# Editing an antibody Fv against a bacterial cold-shock protein

The surface covered by this antibody Fv comprised a short helix of a bacterial cold-shock protein, together with neighbouring strands and loops. It mixed acidic and basic side chains with small nonpolar patches and exposed backbone.

Target sequence: MITGTVKFFNADKGYGFITPESGGGDAFVHISAVERAGMSTLNKDQRVSYEMETDRRGKTSAVNLQAA

Starting Fv: VH: QVQLQQSGPRLVRPSQTLSLTCAISGDSIDNDDLSWSWIRQSPSRGLEWLGRTFPFFPSLNDYAVSVKSRITVNPDTSRNQFTLQLNSVTPEDTALYYCARGTFSQGKRRFAYWGQGTLVTVSS VL: QSALTQPASVSGSPGQSITISCTGTSSDVGRYDFVTWYQQHPDKAPKVLLYYVSKRASGVSSRFSGSKSGNTASLTISGLQAEDQADYHCSSFVPGVGYVFGGGTKLTVL

In silico complex, binder last:
């Protein structure tokens, strides 16, 4: 589990970014991962924990979101 | 023109697996903005959403609690189609099955495109 | 049986207005604006009328309108026409659960 802070989230566009506490690049998060976690959106500066998943095309996304 | 064309058997025996296919034309299953769902309809249950696939991240697939232990929805990007597999069927799974295209945008969330429907009967 | 409650049937005469209710809970219809209304004629797939409670889909007549109060969403059809005779379904998307539907309402135009 990685801990980070929501940089922004746009529910109409269906995505946002999380800045990891550990440093490194921002993590992309799709609204489907947010909704699977029982949330309708994320708020700027919200603290979350998550895991990273990479698809076969090399696109990575934050998954298994939890409130931190 | 987005069109969803369904195929699959119309009669399945109890305990077997129901398998249906939805072929997509006029759109690509690889579209990150879209989701692809199966929905069924019966006189006793009305419309019932079963599950959806998000082709780039299968771990984000979502299934209704009522069928979660028995259902799989799989994309096939090479054929621009997706499938329903529902295991261990009973007569209660008899229904008209639809595939449908959805969107993840909260301001536009709806099933605007549907397949033609496949009436599946589960009986001995 | 369905997660959302609709009347089984409603009826009206041409030119009248009717309202179809869709009652959920404080965890779905009362919490989120992810309500969609579908029209379904016999032997046809459902067609979107309204989404996000009150937004009309492209090509849908302004005779169709939607609203929500508390845990209940409403579809209002003004100026009833014979072709409005159909089944009407509501749905709600619930984060963490998925889509839930009402049991459907058969509208008869007399």
């Amino acid at each position: 589990m990685i801990t980070g802070t929501v940089k922004f989230f746009n529910a109409d566009k269906g995505y946002g970014f999380i800045t990891p506490e550990s440093g490194g690049g921002d993590a992309f998060v799709h609204i489907s991962a947010v909704e699977r976690a029982g949330m309708s959106t994320l708020n700027k500066d919200q603290r979350v924990s998550y895991e990273m998943e990479t698809d076969r095309r090399g696109k990575t996304s934050a998954v298994n979101l939890q409130a931190a | 023109q987005v069109q969803l064309q369904q195929s699959g058997p119309r009669l399945v025996r109890p305990s077997q697996t129901l398998s249906l296919t939805c072929a997509i034309s006029g759109d690509s299953i690889d579209n990150d903005d879209l989701s692809w769902s199966w929905i069924r309809q019966s006189p006793s249950r009305g419309l019932e959403w079963l599950g959806r696939t998000f082709p780039f991240f299968p771990s984000l697939n979502d299934y209704a609690v009522s069928v979660k232990s028995r259902i799989t929805v799989n994309p096939d990007t090479s054929r621009n189609q997706f499938t329903l597999q529902l295991n261990s069927v009973t007569p209660e799974d008899t229904a008209l099955y639809y595939c449908a295209r959805g969107t993840f945008s909260q301001g536009k969330r709806r099933f605007a495109y549907w397949g033609q429907g496949t009436l599946v009967t589960v009986s001995s | 049986q369905s997660a959302l409650t609709q009347p089984a049937s409603v009826s009206g005469s041409p030119g009248q207005s009717i309202t179809i209710s869709c009652t959920g809970t404080s965890s779905d219809v009362g919490r989120y604006d992810f309500v969609t209304w579908y029209q379904q004629h016999p032997d046809k797939a459902p067609k979107v009328l309204l989404y996000y409670v009150s937004k009309r889909a492209s090509g849908v007549s302004s005779r169709f309108s939607g609203s929500k109060s508390g845990n209940t969403a409403s579809l209002t059809i003004s100026g009833l026409q014979a072709e409005d005779q159909a089944d009407y379904h509501c749905s709600s998307f619930v984060p963490g659960v998925g889509y839930v539907f009402g049991g459907g309402t058969k509208l008869t135009v007399l």

All structures and binding outcomes were computed predictions, not measurements. Numbering runs sequentially along each chain and follows no antibody scheme. Each variant was built on and compared with the template, meaning the best design up to that point, initially the starting Fv.

## Variant 1: heavy-chain F56E

Heavy-chain F56E, in CDR-H2, scored about level with the template. The phenylalanine had rested against target R57, whereas the glutamate found no lasting partner despite its complementary charge. Heavy-chain F57 gained contact with target F28, while contacts with target A11, D12 and K59 were lost elsewhere. The ring appeared dispensable, but the edit was not kept.

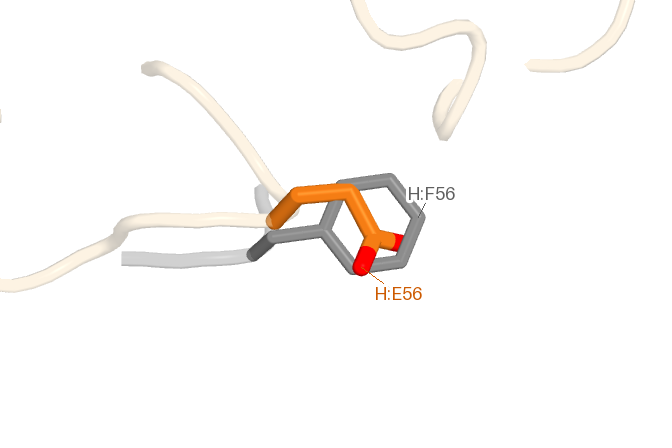
Heavy-chain F56E with the old binder laid onto the new pose, the old side chain gray and the new orange; target residues, blue in close-ups, were too distant to draw. These views use one predicted model apiece and draw its polar contacts as dashes; the discussion ignores those that don't recur across predictions.

## Variant 2: heavy-chain R52N and F56Y

Together, heavy-chain R52N and F56Y in CDR-H2 were predicted to weaken binding greatly. R52 had formed a salt bridge with E35 on the target helix, and F56 had touched target R57. The variant could not be placed reliably on the target. A short, neutral asparagine cannot replace a salt bridge, which offered a plausible cause, although this pair alone could not separate the edits. Both were dropped.

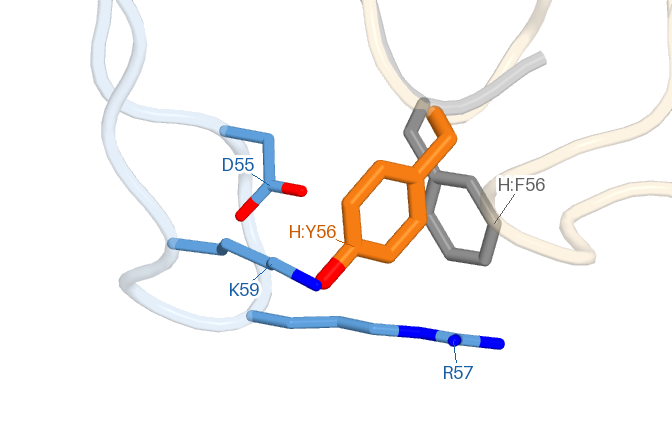
Heavy-chain F56Y with target D55, R57 and K59.

## Variant 3: heavy-chain Q106E

Predicted binding was essentially unchanged by heavy-chain Q106E in CDR-H3. The glutamine had lain against target A11 and I31 and hydrogen-bonded to the backbones of A11 and S40. Glutamate instead made a backbone-to-backbone bond with target D12, while heavy-chain S105 lost its bond to that residue. The loop seemed able to accommodate a similarly sized side chain by changing partners. The template stayed.

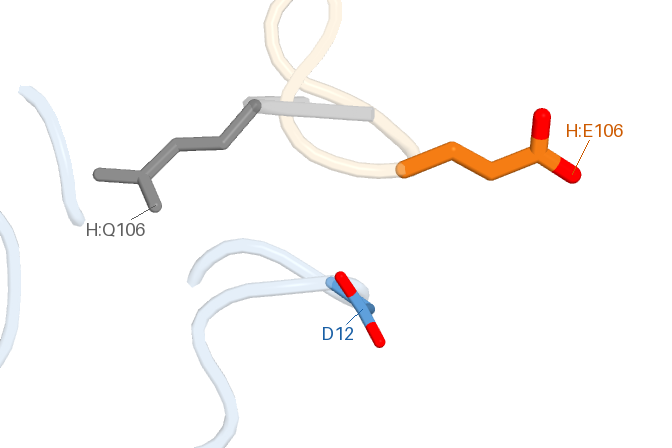
Heavy-chain Q106E near target D12, with the old binder laid onto the new pose.

## Variant 4: light-chain F34L

Light-chain F34L, in CDR-L1, scored far below the template and was discarded. The phenylalanine had packed against target S40, and with leucine no dependable binding arrangement emerged. Since leucine is also hydrophobic, the size or flat shape of the ring may have mattered more than its nonpolar character alone.

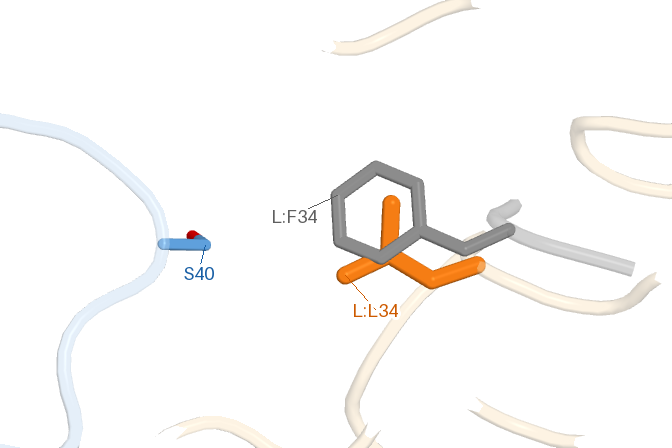
Light-chain F34L beside target S40.

## Variant 5: heavy-chain D32E and light-chain F34T

The variant combining heavy-chain D32E in CDR-H1 with light-chain F34T was expected to be a much weaker binder. The aspartate had paired with target K59 and the ring had met target S40, but the new complex was too uncertain to describe. Glutamate preserved the charge with a longer reach, while threonine removed the ring. Variant 4 made ring loss a suspect without clearing D32E. Neither edit was retained.

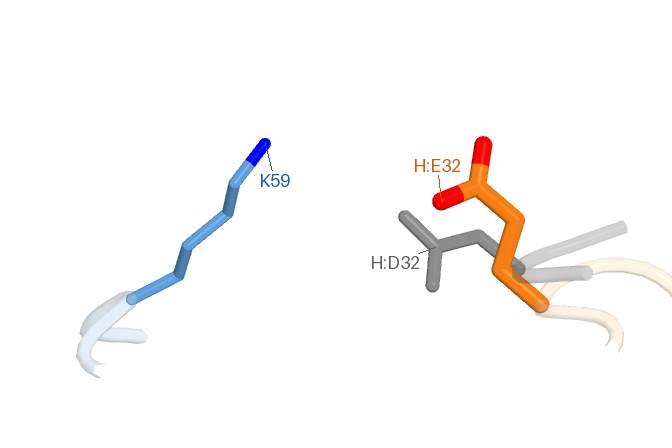
Heavy-chain D32E with target K59.

## Variant 6: light-chain P95A

Light-chain P95A, in CDR-L3, was predicted to weaken binding and was set aside. Proline had fitted against target G38, M39 and S40, the loop following the helix. The alanine variant had no reliably modelled position on the target. Proline both supplies a compact nonpolar surface and restricts the backbone, so either packing or loop shape could have suffered.

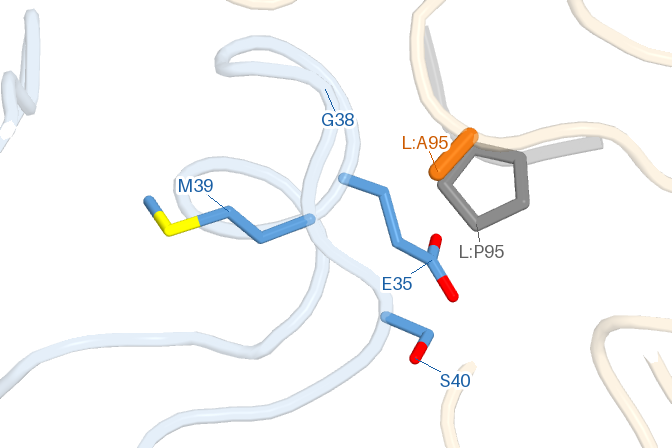
Light-chain P95A with target E35, G38, M39 and S40.

## Variant 7: light-chain G96A

The neighbouring edit, light-chain G96A, left predicted binding about the same. Glycine and alanine each made a backbone hydrogen bond to the backbone of target E35. That interaction needs no particular side chain, and there was apparently room for a methyl group. The template kept its glycine.

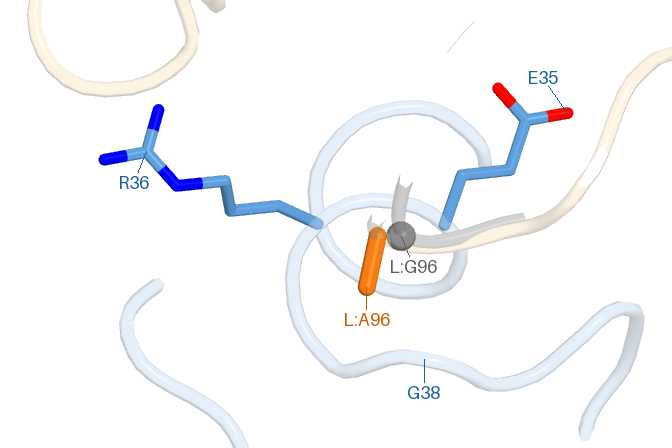
Light-chain G96A with target E35, R36 and G38.

## Variant 8: heavy-chain F56Y

On its own, heavy-chain F56Y scored on a par with the template and was not adopted. Tyrosine maintained the contact with target R57 and also reached D55, but CDR-H3 lost contacts with target A11, D12 and I31. Tolerance of this edit pointed to R52N as the likely source of the large drop in variant 2.

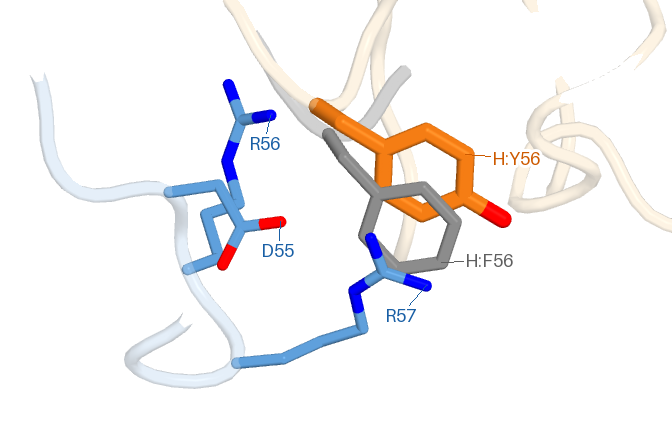
Heavy-chain F56Y with target D55, R56 and R57.

## Variant 9: heavy-chain N61D

Heavy-chain N61D, in CDR-H2, was predicted to weaken binding sharply. N61 had made a backbone hydrogen bond to target R36, and the aspartate variant gave no trustworthy complex. An acid near an arginine might have looked attractive, and the old backbone contact did not explain the loss. Asparagine remained in the template.

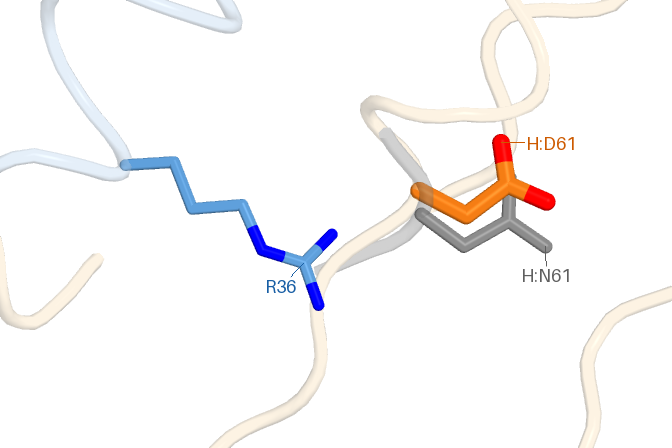
Heavy-chain N61D near target R36, with the variant laid onto the template's pose.

## Variant 10: heavy-chain G107S

Heavy-chain G107S, in CDR-H3, scored far above the template. Glycine had only grazed target D12, whereas serine hydrogen-bonded to it through both backbone and side chain. Heavy-chain Q106 added a backbone bond to the same aspartate. Farther away, heavy-chain L60 gained packing with target V63, and heavy-chain D62 formed a salt bridge with target R36.

A hydroxyl and backbone amides are well suited to surrounding a carboxylate, and replacing flexible glycine may also have steadied the loop. This variant became the template.

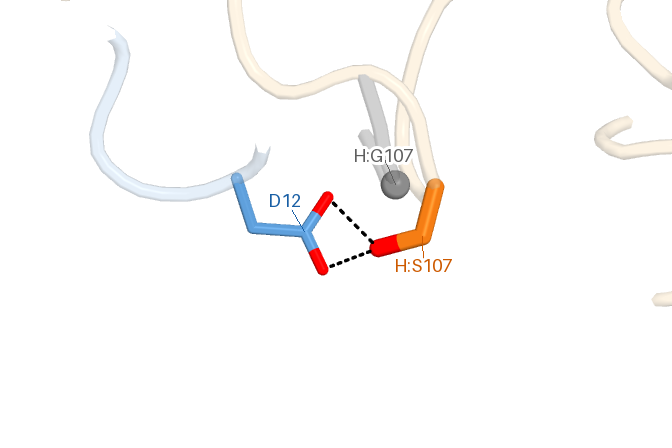
Heavy-chain G107S beside target D12.

## Variant 11: light-chain F34T

With light-chain F34T alone, the Fv was expected to be a weaker binder than the new template. Here the phenylalanine only brushed target S40, and threonine made no persistent contact. Heavy-chain Q106, however, lost hydrogen bonds to target D12 and E35. The ring may therefore have supported CDR-H3, an inference consistent with variants 4 and 5. Phenylalanine was retained.

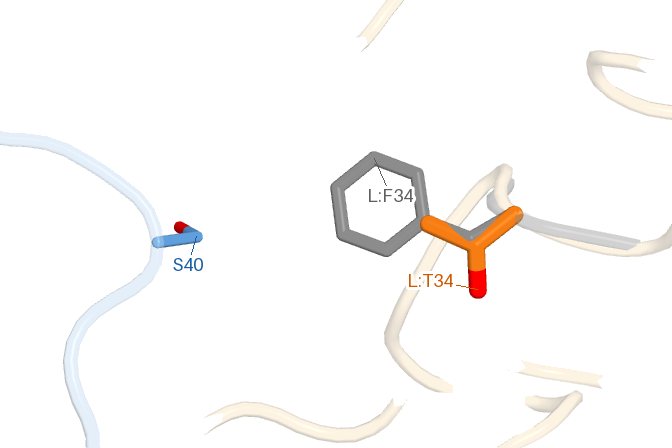
Light-chain F34T beside target S40.

## Variant 12: heavy-chain Q106W

Heavy-chain Q106W scored below the template and was not kept. Glutamine had packed against target A11 and I31 while hydrogen-bonding to D12, E35 and the S40 backbone. Tryptophan engaged only target A11, through packing and a backbone bond. Because glutamate had been tolerated on the earlier template, the likely difficulty was fitting a bulky ring among these polar partners.

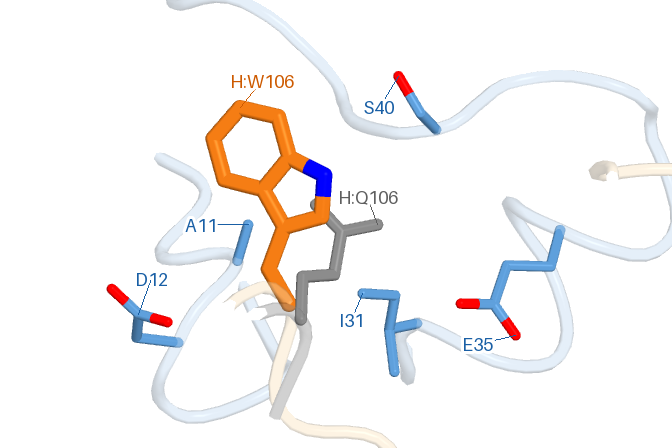
Heavy-chain Q106W with target A11, D12, I31, E35 and S40.

## Variant 13: heavy-chain F54P

Heavy-chain F54P, in CDR-H2, was predicted to strengthen binding. Phenylalanine had leaned on target H30, while proline sat against S32 in the target helix. Heavy-chain F56 took up contact with H30, and heavy-chain F57 reached target T54. The smaller, more constrained residue may have reshaped the loop so that its neighbours fitted more closely. The edit joined G107S in the template.

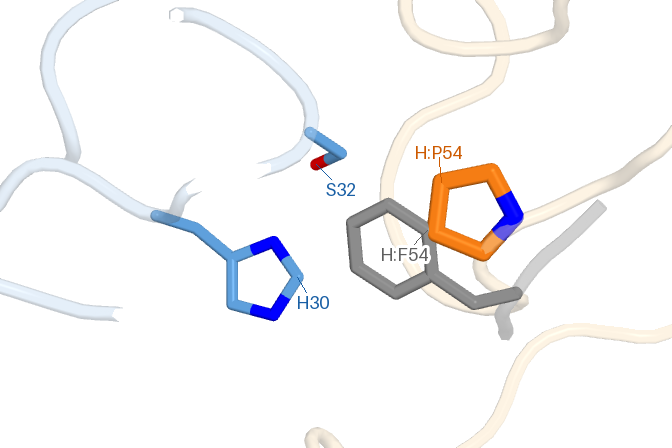
Heavy-chain F54P with target H30 and S32.

## Variant 14: heavy-chain S105N

Heavy-chain S105N, in CDR-H3, made no clear difference to predicted binding. Like serine, asparagine touched target D12 and hydrogen-bonded to its backbone, suggesting that either small polar residue could serve. A salt bridge between heavy-chain D30 and target R56 disappeared without evident cost. The template was unchanged.

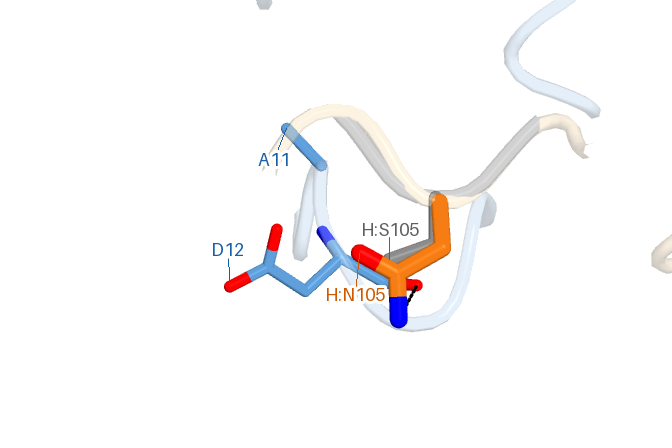
Heavy-chain S105N with target A11 and D12.

## Variant 15: heavy-chain P55S and F57S

The CDR-H2 pair heavy-chain P55S and F57S was expected to give a stronger binder. Position 55 had only marginal contact with target R56 before and after. At position 57, a ring spread over target E53, T54, D55 and S61 gave way to a serine hydrogen-bonded to E53. Heavy-chain D62 lost its salt bridge with target R36.

A hydroxyl may have suited this acidic patch better than a nonpolar ring, while removing one of the adjacent prolines may have relaxed the loop. Neither edit was tested alone, so the gain belonged to the pair, and both entered the template.

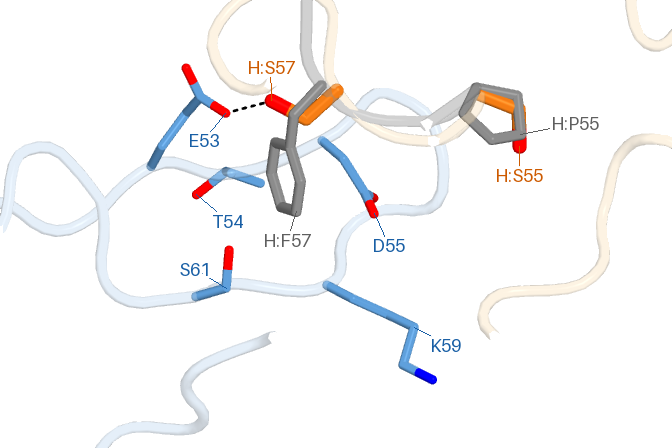
Heavy-chain P55S and F57S with target E53, T54, D55, K59 and S61.

## Variant 16: heavy-chain S57N

Heavy-chain S57N scored roughly even with the template. Asparagine preserved the hydrogen bond to target E53 and added packing against target D55. An amide and a hydroxyl can both donate to a carboxylate, which probably made them interchangeable here. Serine stayed.

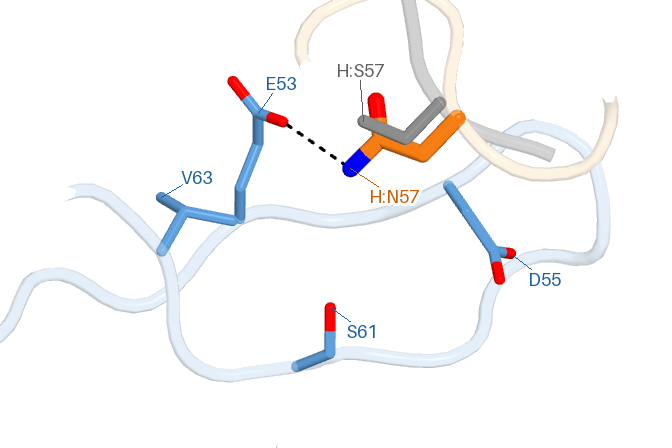
Heavy-chain S57N with target E53, D55, S61 and V63.

## Variant 17: heavy-chain D32A and S55Y

Combining heavy-chain D32A in CDR-H1 with S55Y in CDR-H2 left expected binding about where it was. Alanine kept the backbone bond to target H30 but lost the aspartate's salt bridge with target R57. Where serine had scarcely reached target R56, tyrosine made a backbone bond to it and lay against R57.

Heavy-chain F56 gained packing with target D55 and a backbone bond with R56, and heavy-chain D62 again paired with target R36. Gains and losses may have cancelled, or each may have mattered little. Neither edit was carried forward.

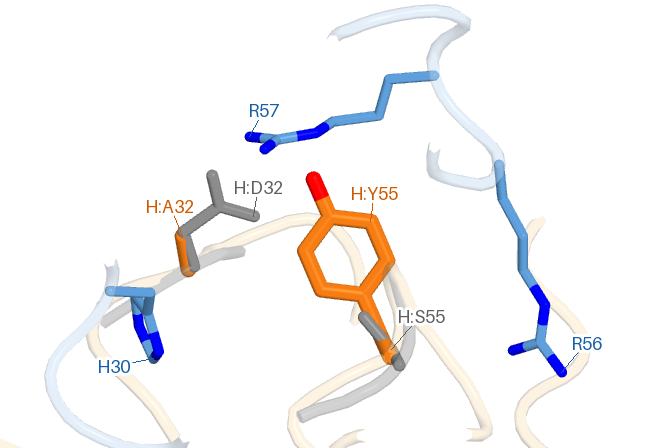
Heavy-chain D32A and S55Y with target H30, R56 and R57.

## The resulting design

Variant 15 was the best overall, carrying heavy-chain F54P, P55S, F57S and G107S with an unchanged light chain. It scored far above the starting Fv, and its interface was predicted with confidence.

Final Fv: VH: QVQLQQSGPRLVRPSQTLSLTCAISGDSIDNDDLSWSWIRQSPSRGLEWLGRTPSFSPSLNDYAVSVKSRITVNPDTSRNQFTLQLNSVTPEDTALYYCARGTFSQSKRRFAYWGQGTLVTVSS VL: QSALTQPASVSGSPGQSITISCTGTSSDVGRYDFVTWYQQHPDKAPKVLLYYVSKRASGVSSRFSGSKSGNTASLTISGLQAEDQADYHCSSFVPGVGYVFGGGTKLTVL

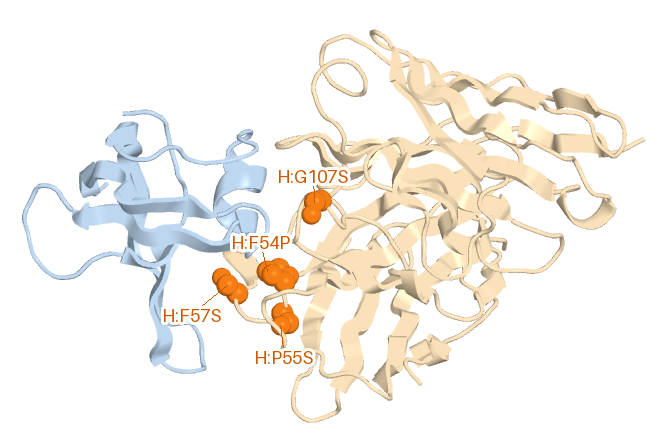
The whole final complex, with the target pale blue, the binder pale orange and side chains that differ from the start as orange spheres.

## What this target wants from a binder

Around target D12, the predictions favored small hydrogen-bond donors in CDR-H3, most clearly serine at heavy-chain 107, with serine or asparagine at 105. Heavy-chain Q106 linked that target loop to the helix, and its position tolerated glutamate on the starting template.

Along the target helix, heavy-chain R52 and R109 paired with E35, while heavy-chain L60 and F104 and light-chain F93 supplied nonpolar packing. Of these binder residues only R52 was edited, so support for the others came from modelled contacts alone. In CDR-H2, the predictions favored proline at heavy-chain 54 and the serine pair at 55 and 57, with asparagine at 57 an equivalent donor to target E53. Near target S40, they favored light-chain P95 and the aromatic ring of light-chain F34.

Heavy-chain 56 accepted glutamate or tyrosine, and light-chain 96 accepted alanine, without predicted gain. The predictions argued against removing the arginine at heavy-chain 52, placing aspartate at 61 or a bulky ring at 106, and shrinking light-chain F34 or P95.